# Nanobody replacements against a Formosa ribosomal subunit interface protein

The surface this nanobody covered was mostly a β-sheet face of the ribosomal subunit interface protein from Formosa, with a loop and a helix alongside. Leucine and valine side chains lay among lysines, glutamates and small polar residues. All structures and binding effects here are computed estimates, and none was measured.

Target sequence: MELQFEYVNIPKNNYFEYLAEEHLNPLAKKFPIVIEAKVLFKVENTSVNIDNVCLINLKTKESSIVVEAHETSIEQAIHKTSKSLENELQNTYKNN

Starting nanobody: QVQLVESGGGMVQPGGSLRLSCAASGFTPRSFLDSWVRRAPGKGPEWVSDIWTREGIPYYADSVKGRFTISRDNAKNTLYLQMNSLKPEDTALYYCVKHYGISGAPHESWGQGTQVTVSS

Modelled complex:
């Protein structure tokens, strides 16, 4: 599956890209309707916390599935968005 | 409640230009991603362009790259699609789509569409 990565207020990190691939490529195999994904990593500093954000626009043949997670690390944000995508794909397409 | 209203469609000759607008009425939460999707006669939906609303990063389908430009006016909460060098293949009903959400499930709103017709 083709992945495109963007970074906002955080340097490019090949480990984040590897981890995203490890979570997302299995979804493309399980759900052939999945075409590509556009992934954005960013860090937001609030007055209270550092917020690690992963945004994923997962493109299918029919539409886009857009998810976002705010976690204490980019790795956890990747995991949470990937799980949200899997749940949405299962609910929408069921064994396709 | 969100209502999306597209405008700016019409008939043009090949090579012409149009600017589509999409305004949201009422109080709306800020979406994460805004999209243009089109439906040509006898075809299913085709993604045209999208933009990360806070980051301003745009993406385009290969068929429209270099000809179309997506943008937003955040003060007016309006999404735009500038369409240049229009071709007959661009004839379609163009929809504005806004994607809001994460809390439990993805959420999206669609406009009713604006017709673009490119004919010689």
């Amino acid at each position: 599956m083709e992945l495109q990565f963007e970074y906002v207020n955080i340097p490019k990190n090949n480990y984040f890209e590897y981890l995203a691939e490890e979570h997302l490529n299995p979804l493309a195999k399980k759900f052939p309707i999945v075409i590509e994904a556009k992934v954005l990593f960013k860090v937001e500093n609030t007055s209270v916390n550092i917020d690690n954000v992963c945004l994923i626009n997962l493109k299918t043949k029919e539409s886009s599935i857009v998810v976002e997670a705010h976690e204490t690390s980019i790795e956890q944000a990747i995991h949470k968005t990937s799980k949200s995508l899997e749940n949405e794909l299962q609910n929408t397409y069921k064994n396709n | 409640q969100v209502q999306l209203v597209e405008s700016g469609g019409g008939m043009v000759q090949p090579g012409g230009s149009l600017r589509l607008s999409c305004a949201a009425s009422g109080f709306t939460p800020r979406s994460f991603l805004d999209s243009w999707v089109r439906r040509a006669p006898g075809k299913g939906p085709e993604w045209v362009s999208d933009i990360w609303t806070r980051e301003g990063i745009p993406y385009y389908a290969d068929s429209v790259k270099g000809r179309f430009t997506i943008s937003r006016d955040n003060a007016k909460n309006t999404l735009y699609l500038q369409m240049n060098s229009l071709k007959p293949e661009d004839t379609a009903l163009y929809y504005c789509v806004k994607h809001y959400g994460i809390s439990g499930a993805p959420h999206e709103s669609w406009g009713q569409g604006t017709q673009v017709t490119v004919s010689s």

Numbering runs sequentially along each chain, without an antibody scheme. Target residues are always labelled as such, and all others belong to the binder. Each candidate was built on the baseline, meaning the best design up to that point, beginning with the starting nanobody.

## Candidate 1: Y59Q and I102H

With Y59Q and I102H, the binder was predicted to bind far more weakly than the baseline. Tyr59 in CDR2 had rested against target Lys38, while Ile102 in CDR3 had no regular partner. The variant could not be placed reliably on the target. Glutamine may be a poor substitute for a ring lying along a lysine's hydrocarbon stem, but either replacement could have been responsible.

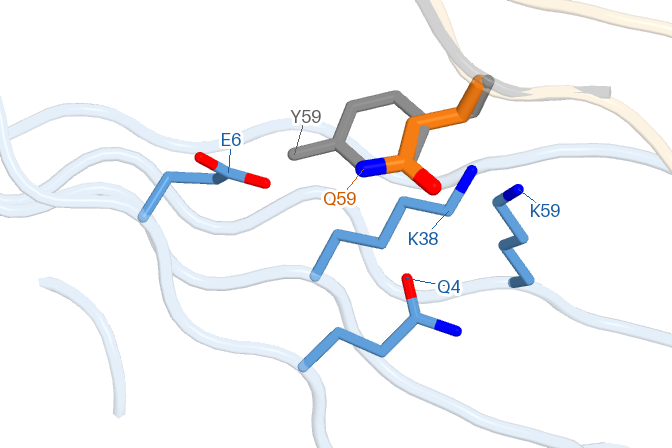
Y59Q near target Glu6, Lys38 and Lys59, with the old side chain gray, the new one orange and target residues blue. Only one of the repeated predictions is pictured each time, with dashes for its possible hydrogen bonds; the text counts only contacts that most of the models share.

## Candidate 2: E55M and Y59E

Against the baseline, E55M with Y59E came out far worse in the prediction. In CDR2, Glu55 had touched target Leu40 and formed a salt bridge with target Lys42. Methionine cannot keep that charge pair, and a glutamate at 59, although potentially suited to target Lys38, did not rescue the combination. No dependable binding arrangement emerged.

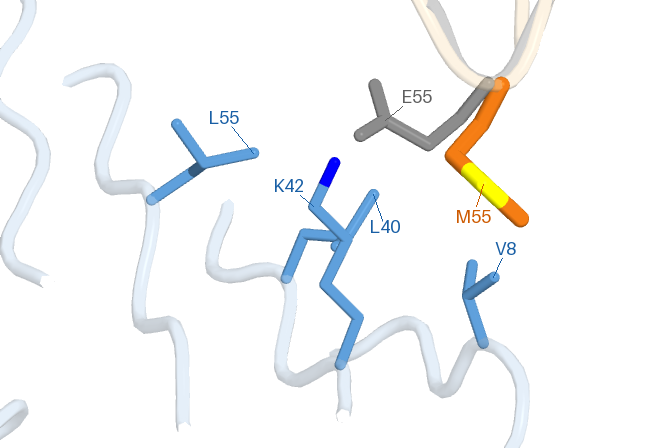
E55M overlaid on the baseline pose, beside target Leu40 and Lys42.

## Candidate 3: E108S

The binder was modified through E108S alone, and its predicted affinity fell sharply. Glu108 in CDR3 had only grazed target Ser64, yet with serine the whole binding orientation became uncertain. So faint a contact does not explain the loss. The longer, charged side chain may have helped hold the loop in shape.

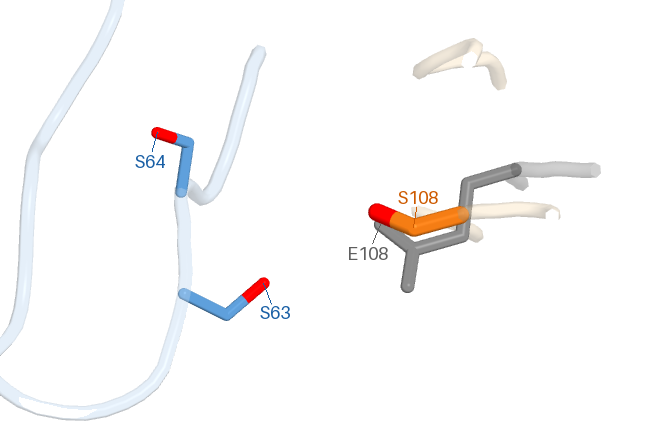
E108S beside target Ser63 and Ser64.

## Candidate 4: D50N and E55M

In the D50N and E55M variant, modelled recognition of the target was much poorer than in the baseline. Asp50 in CDR2 had made a hydrogen bond to target Asn57 and a salt bridge to target Lys59, while Glu55 had paired with target Lys42. Neutralizing both acids plausibly explains why no clear complex formed in the model, though the cost of D50N alone is unknown.

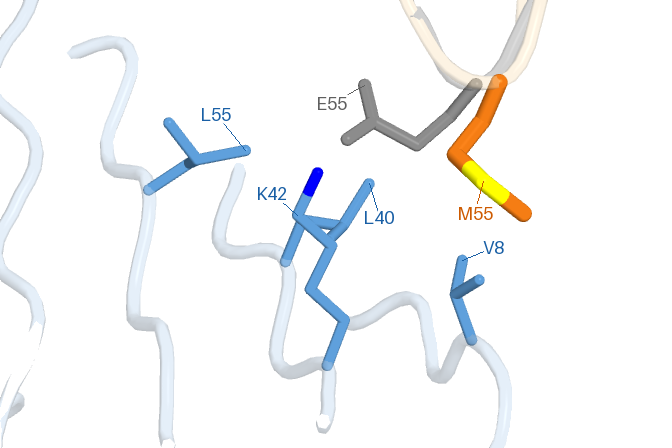
E55M superimposed on the baseline pose, with target Val8, Leu40, Lys42 and Leu55.

## Candidate 5: W52F and I102R

This candidate carried W52F and I102R and was expected to bind much more weakly than the baseline. Trp52 in CDR2 had spread across target Leu40, Leu55, Ile56, Asn57 and Val66, the largely hydrophobic middle of the site. Phenylalanine would cover less of it, and arginine added a charge at the previously unengaged position 102. The variant's placement was unresolved, and the two effects could not be separated.

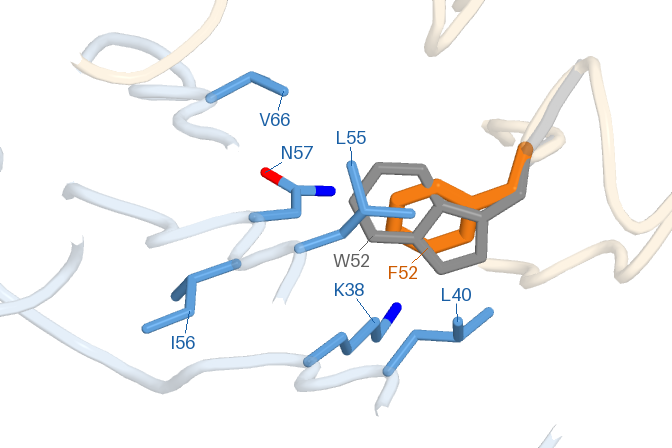
W52F laid onto the baseline pose, facing target Leu40, Leu55, Asn57 and Val66.

## Candidate 6: H99Y and P106M

The computed comparison put H99Y with P106M far below the baseline. In CDR3, His99 had leaned on target Val66, and Pro106 on target Ile65 and Glu88. Neither new residue had trustworthy contacts. Tyrosine may have been too bulky, or losing proline's rigid ring may have loosened the loop.

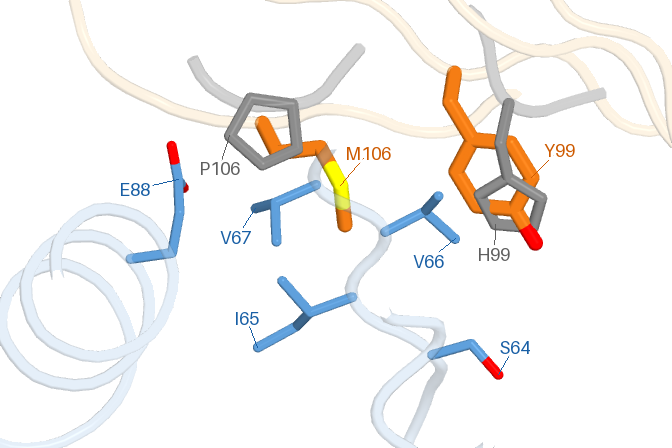
H99Y and P106M with target Ile65, Val66, Val67 and Glu88.

## Candidate 7: E55N and G101F

When E55N and G101F went in, predicted affinity dropped steeply. Asparagine is shorter than Glu55 and lacks the charge that had paired with target Lys42. Gly101 in CDR3 had only brushed target Val66, and with no settled arrangement for the variant, the phenylalanine's effect could not be read. The starting nanobody remained the baseline.

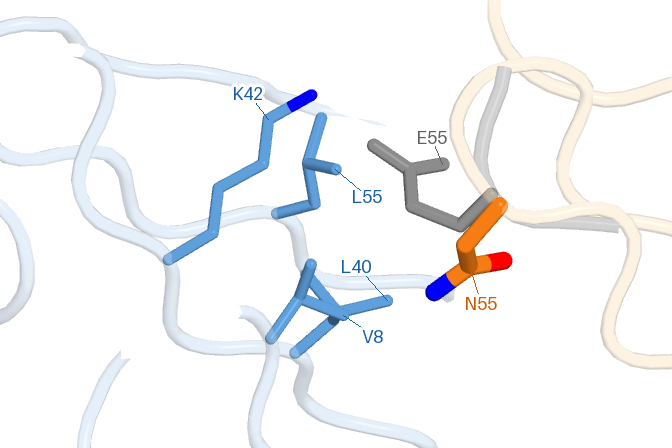
E55N overlaid on the baseline pose, near target Leu40 and Lys42.

## Candidate 8: R54Q and A105R

In the R54Q and A105R variant, predicted recognition improved over the baseline, and both replacements were carried forward. Ala105 in CDR3 had made no lasting contact, whereas arginine reached target Glu88 on the helix and formed a salt bridge. Position 54 in CDR2 skimmed target Lys42 both before and after.

Elsewhere, Phe32 gained contact with target Val66, Pro106 met target Val67, and Tyr59 formed a hydrogen bond to target Glu6. The new salt bridge is the most visible explanation, but removing a positive charge near target Lys42 may also have helped.

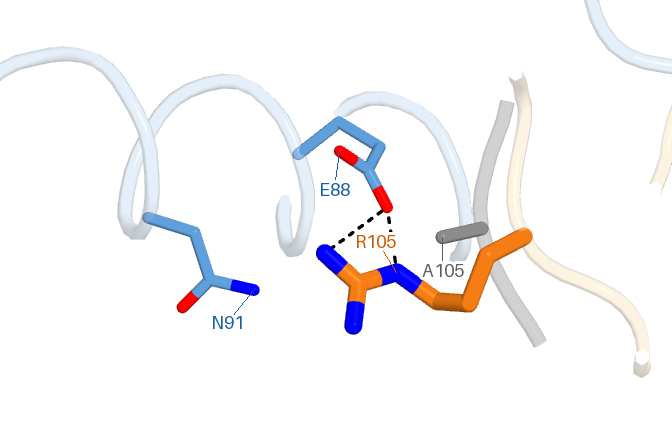
A105R beside target Glu88 and Asn91.

## Candidate 9: E55S and R105V

With E55S and R105V, the binder was modelled as binding far more weakly than the new baseline. Glu55 had paired with target Lys42, and Arg105 with target Glu88. Serine and valine are both short and neutral, so the binder gave up a salt bridge in each of two loops, which probably explains why it found no convincing position.

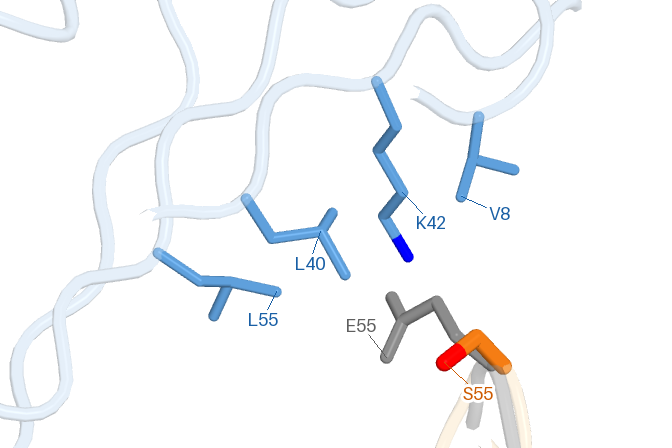
E55S placed on the baseline pose, with target Leu40, Lys42 and Leu55.

## Candidate 10: P58T and G101Y

Compared with the baseline, P58T with G101Y was computed to be better, and the pair was kept. Gly101 had no consistent contact in that baseline. Tyrosine lay against target Val67 and Glu68 and made a hydrogen bond to the latter's backbone, a fitting role for a broad ring with a polar tip.

Position 58 in CDR2 had no stable partner as either proline or threonine, although an indirect effect is possible. The gain came despite the loss of a Phe32 contact with target Leu55 and of the Tyr59 hydrogen bond to target Glu6.

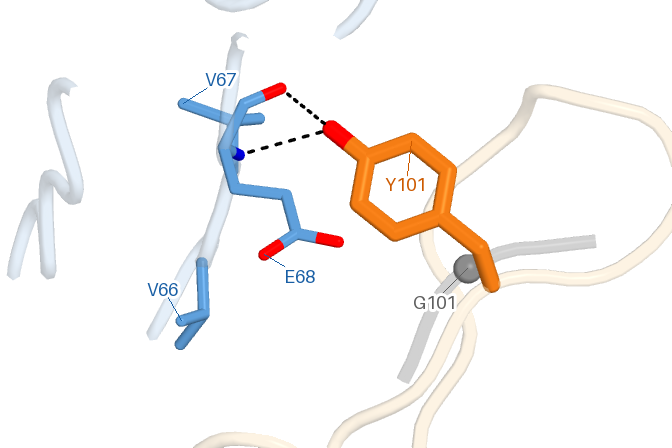
G101Y alongside target Val66, Val67 and Glu68.

## Candidate 11: R30K and E55G

Introducing R30K and E55G lowered the expected affinity greatly. Arg30 in CDR1 had not engaged the target steadily, and lysine preserved its charge. Glu55 had lain against target Val8 and Leu40 while bridging to target Lys42, and glycine has no side chain to do either job. That makes E55G the likelier cause of the poorly defined complex.

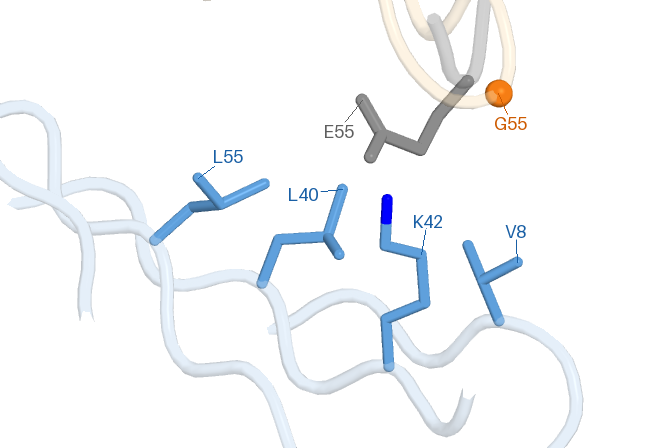
E55G superimposed on the baseline pose, near target Val8, Leu40 and Lys42.

## Candidate 12: W52L and Y101W

For the W52L and Y101W variant, computed recognition was far poorer than for the baseline. Leucine is hydrophobic but lacks the flat expanse with which Trp52 had spanned target Leu40, Leu55 and Val66. Tryptophan at 101 also changed the shape and polar group of the residue contacting target Val67 and Glu68. Either could have hurt, and the modelled geometry was too uncertain to say more.

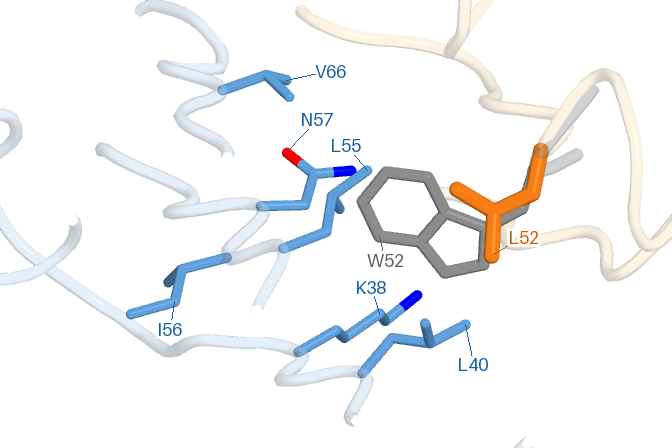
W52L with target Leu40, Leu55, Ile56, Asn57 and Val66.

## Candidate 13: R30H and R105Y

The binder bearing R30H and R105Y was predicted to bind much more weakly than the baseline. Tyr105 only just reached target Glu88, where arginine had formed a salt bridge, and position 30 stayed unengaged. His99 picked up a contact with target Ser64, which did not compensate. The lost charge pair probably contributed, although R30H may have added to the cost.

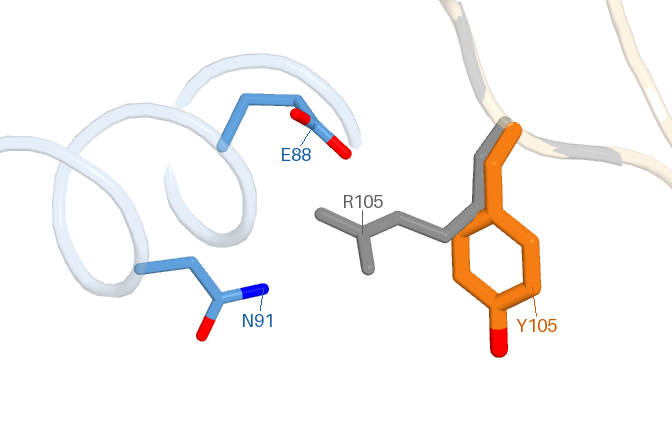
R105Y near target Glu88 and Asn91.

## Candidate 14: R105T

R105T alone ranked worse than the baseline in predicted binding. The salt bridge to target Glu88 gave way to a marginal touch from the short, neutral threonine. Because nothing else changed, this supported a contribution from Arg105 itself, presumably through its reach and positive charge.

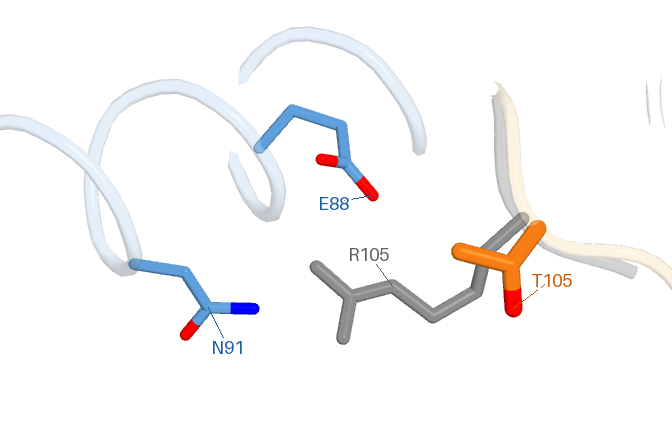
R105T with target Glu88 and Asn91.

## Candidate 15: E55F

With E55F as the only replacement, modelled affinity fell a long way. Glu55 had combined contact with target Val8 and Leu40 with its salt bridge to target Lys42, while the phenylalanine variant could not be positioned with confidence. Hydrophobic neighbors were apparently not enough to favor a ring. Like the paired replacements at 55, this result fits a need for the negative charge.

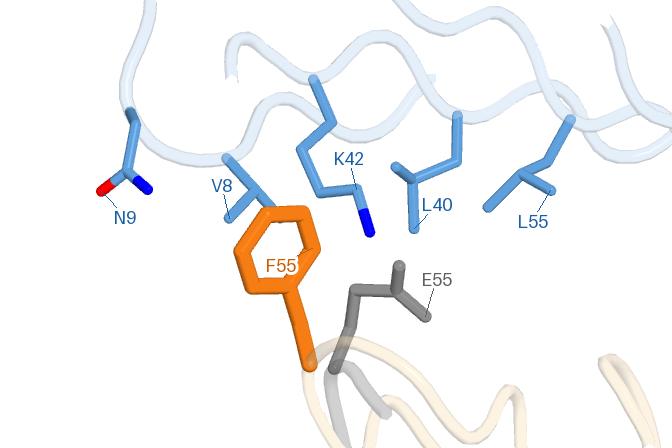
E55F laid onto the baseline pose, among target Val8, Asn9, Leu40 and Lys42.

## Candidate 16: H99V

In the H99V variant, predicted recognition was much poorer than in the baseline. Valine still met target Val66, as histidine had, but Pro106 lost its contact with target Val67. These modest changes do not fully account for so large a drop. A β-branched residue at 99 may have shifted the rest of CDR3.

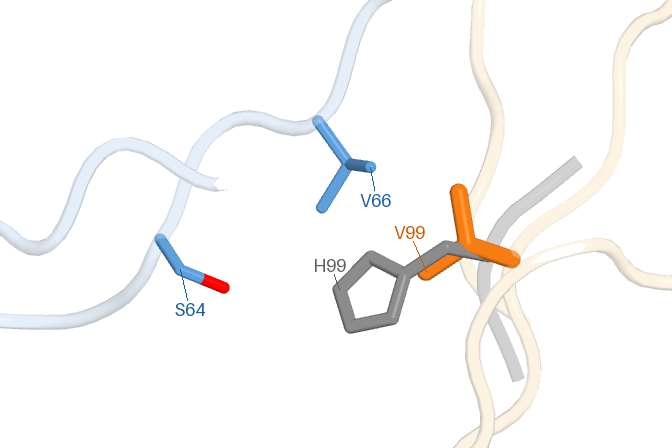
H99V beside target Ser64 and Val66.

## Candidate 17: W52L and E108H

This candidate combined W52L with E108H and was expected to bind far more weakly than the baseline. It gave up the Trp52 ring over the target's central hydrophobic patch, along with Glu108, which had lightly touched target Ser63 and Ser64. No reliable binding mode remained. Since E108S had been costly alone, the loss cannot simply be assigned to W52L.

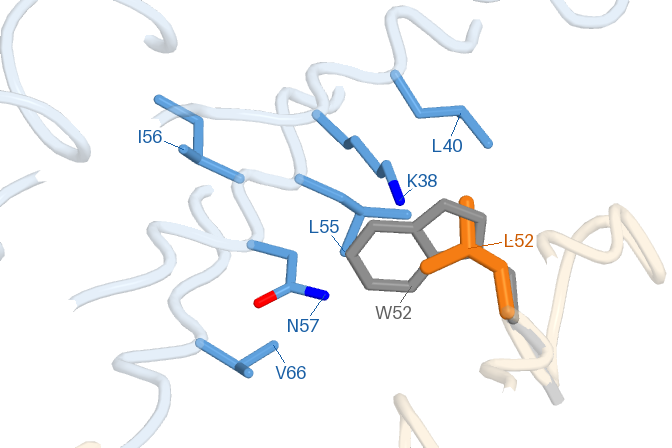
W52L overlaid on the baseline pose, facing target Leu40, Leu55 and Val66.

## Candidate 18: F32L

Set against the baseline, F32L was predicted to bind better, and it was retained. Phe32 in CDR1 had contacted target Val66, Val67 and Glu68, whereas leucine kept only target Val66 and Glu68. The contacts alone do not explain the gain. A smaller hydrophobic side chain may have fitted more comfortably on the strand that Tyr101 also occupied.

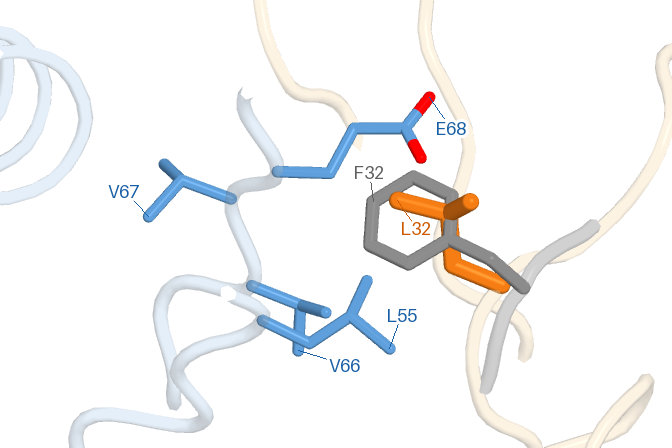
F32L with target Leu55, Val66, Val67 and Glu68.

## The design with F32L, R54Q, P58T, G101Y and A105R

Candidate 18 was the best overall. Its predicted binding was far better than that of the starting nanobody, and its interface was modelled with confidence.

Final sequence: QVQLVESGGGMVQPGGSLRLSCAASGFTPRSLLDSWVRRAPGKGPEWVSDIWTQEGITYYADSVKGRFTISRDNAKNTLYLQMNSLKPEDTALYYCVKHYYISGRPHESWGQGTQVTVSS

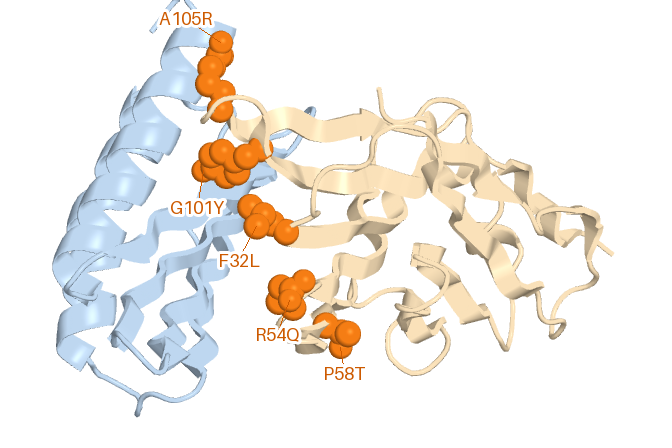
The whole final complex, with the target pale blue, the binder pale orange and the side chains that differ from the start as orange spheres.

## What this target wants from a binder

The predictions favor a broad aromatic side chain over the middle of the sheet, with Trp52 covering target Leu40, Leu55 and Val66. Leu32, Leu33 and His99 also gathered around target Val66. Leucine was preferred to phenylalanine at 32, and histidine to valine at 99. Tyr101 extended the interface to target Val67 and the backbone of target Glu68, although it only arrived together with P58T.

Around that center, they favor complementary charges: Glu55 for target Lys42, Asp50 for target Lys59 and Arg105 for target Glu88. Single replacements supported the choices at 55 and 105. Glu108 also mattered by itself, and it made a hydrogen bond to target Ser63 in the final model. Further packing came from Trp47 on target Lys59, Ile57 on target Glu6, Tyr59 on target Lys38, and Pro106 on target Val67 and Glu88.

The predictions argue most directly against neutral residues at 55 or 105, serine at 108 and valine at 99. Shrinking Trp52 or replacing Asp50, Tyr59 or Pro106 also looks risky, though that evidence came only from paired replacements.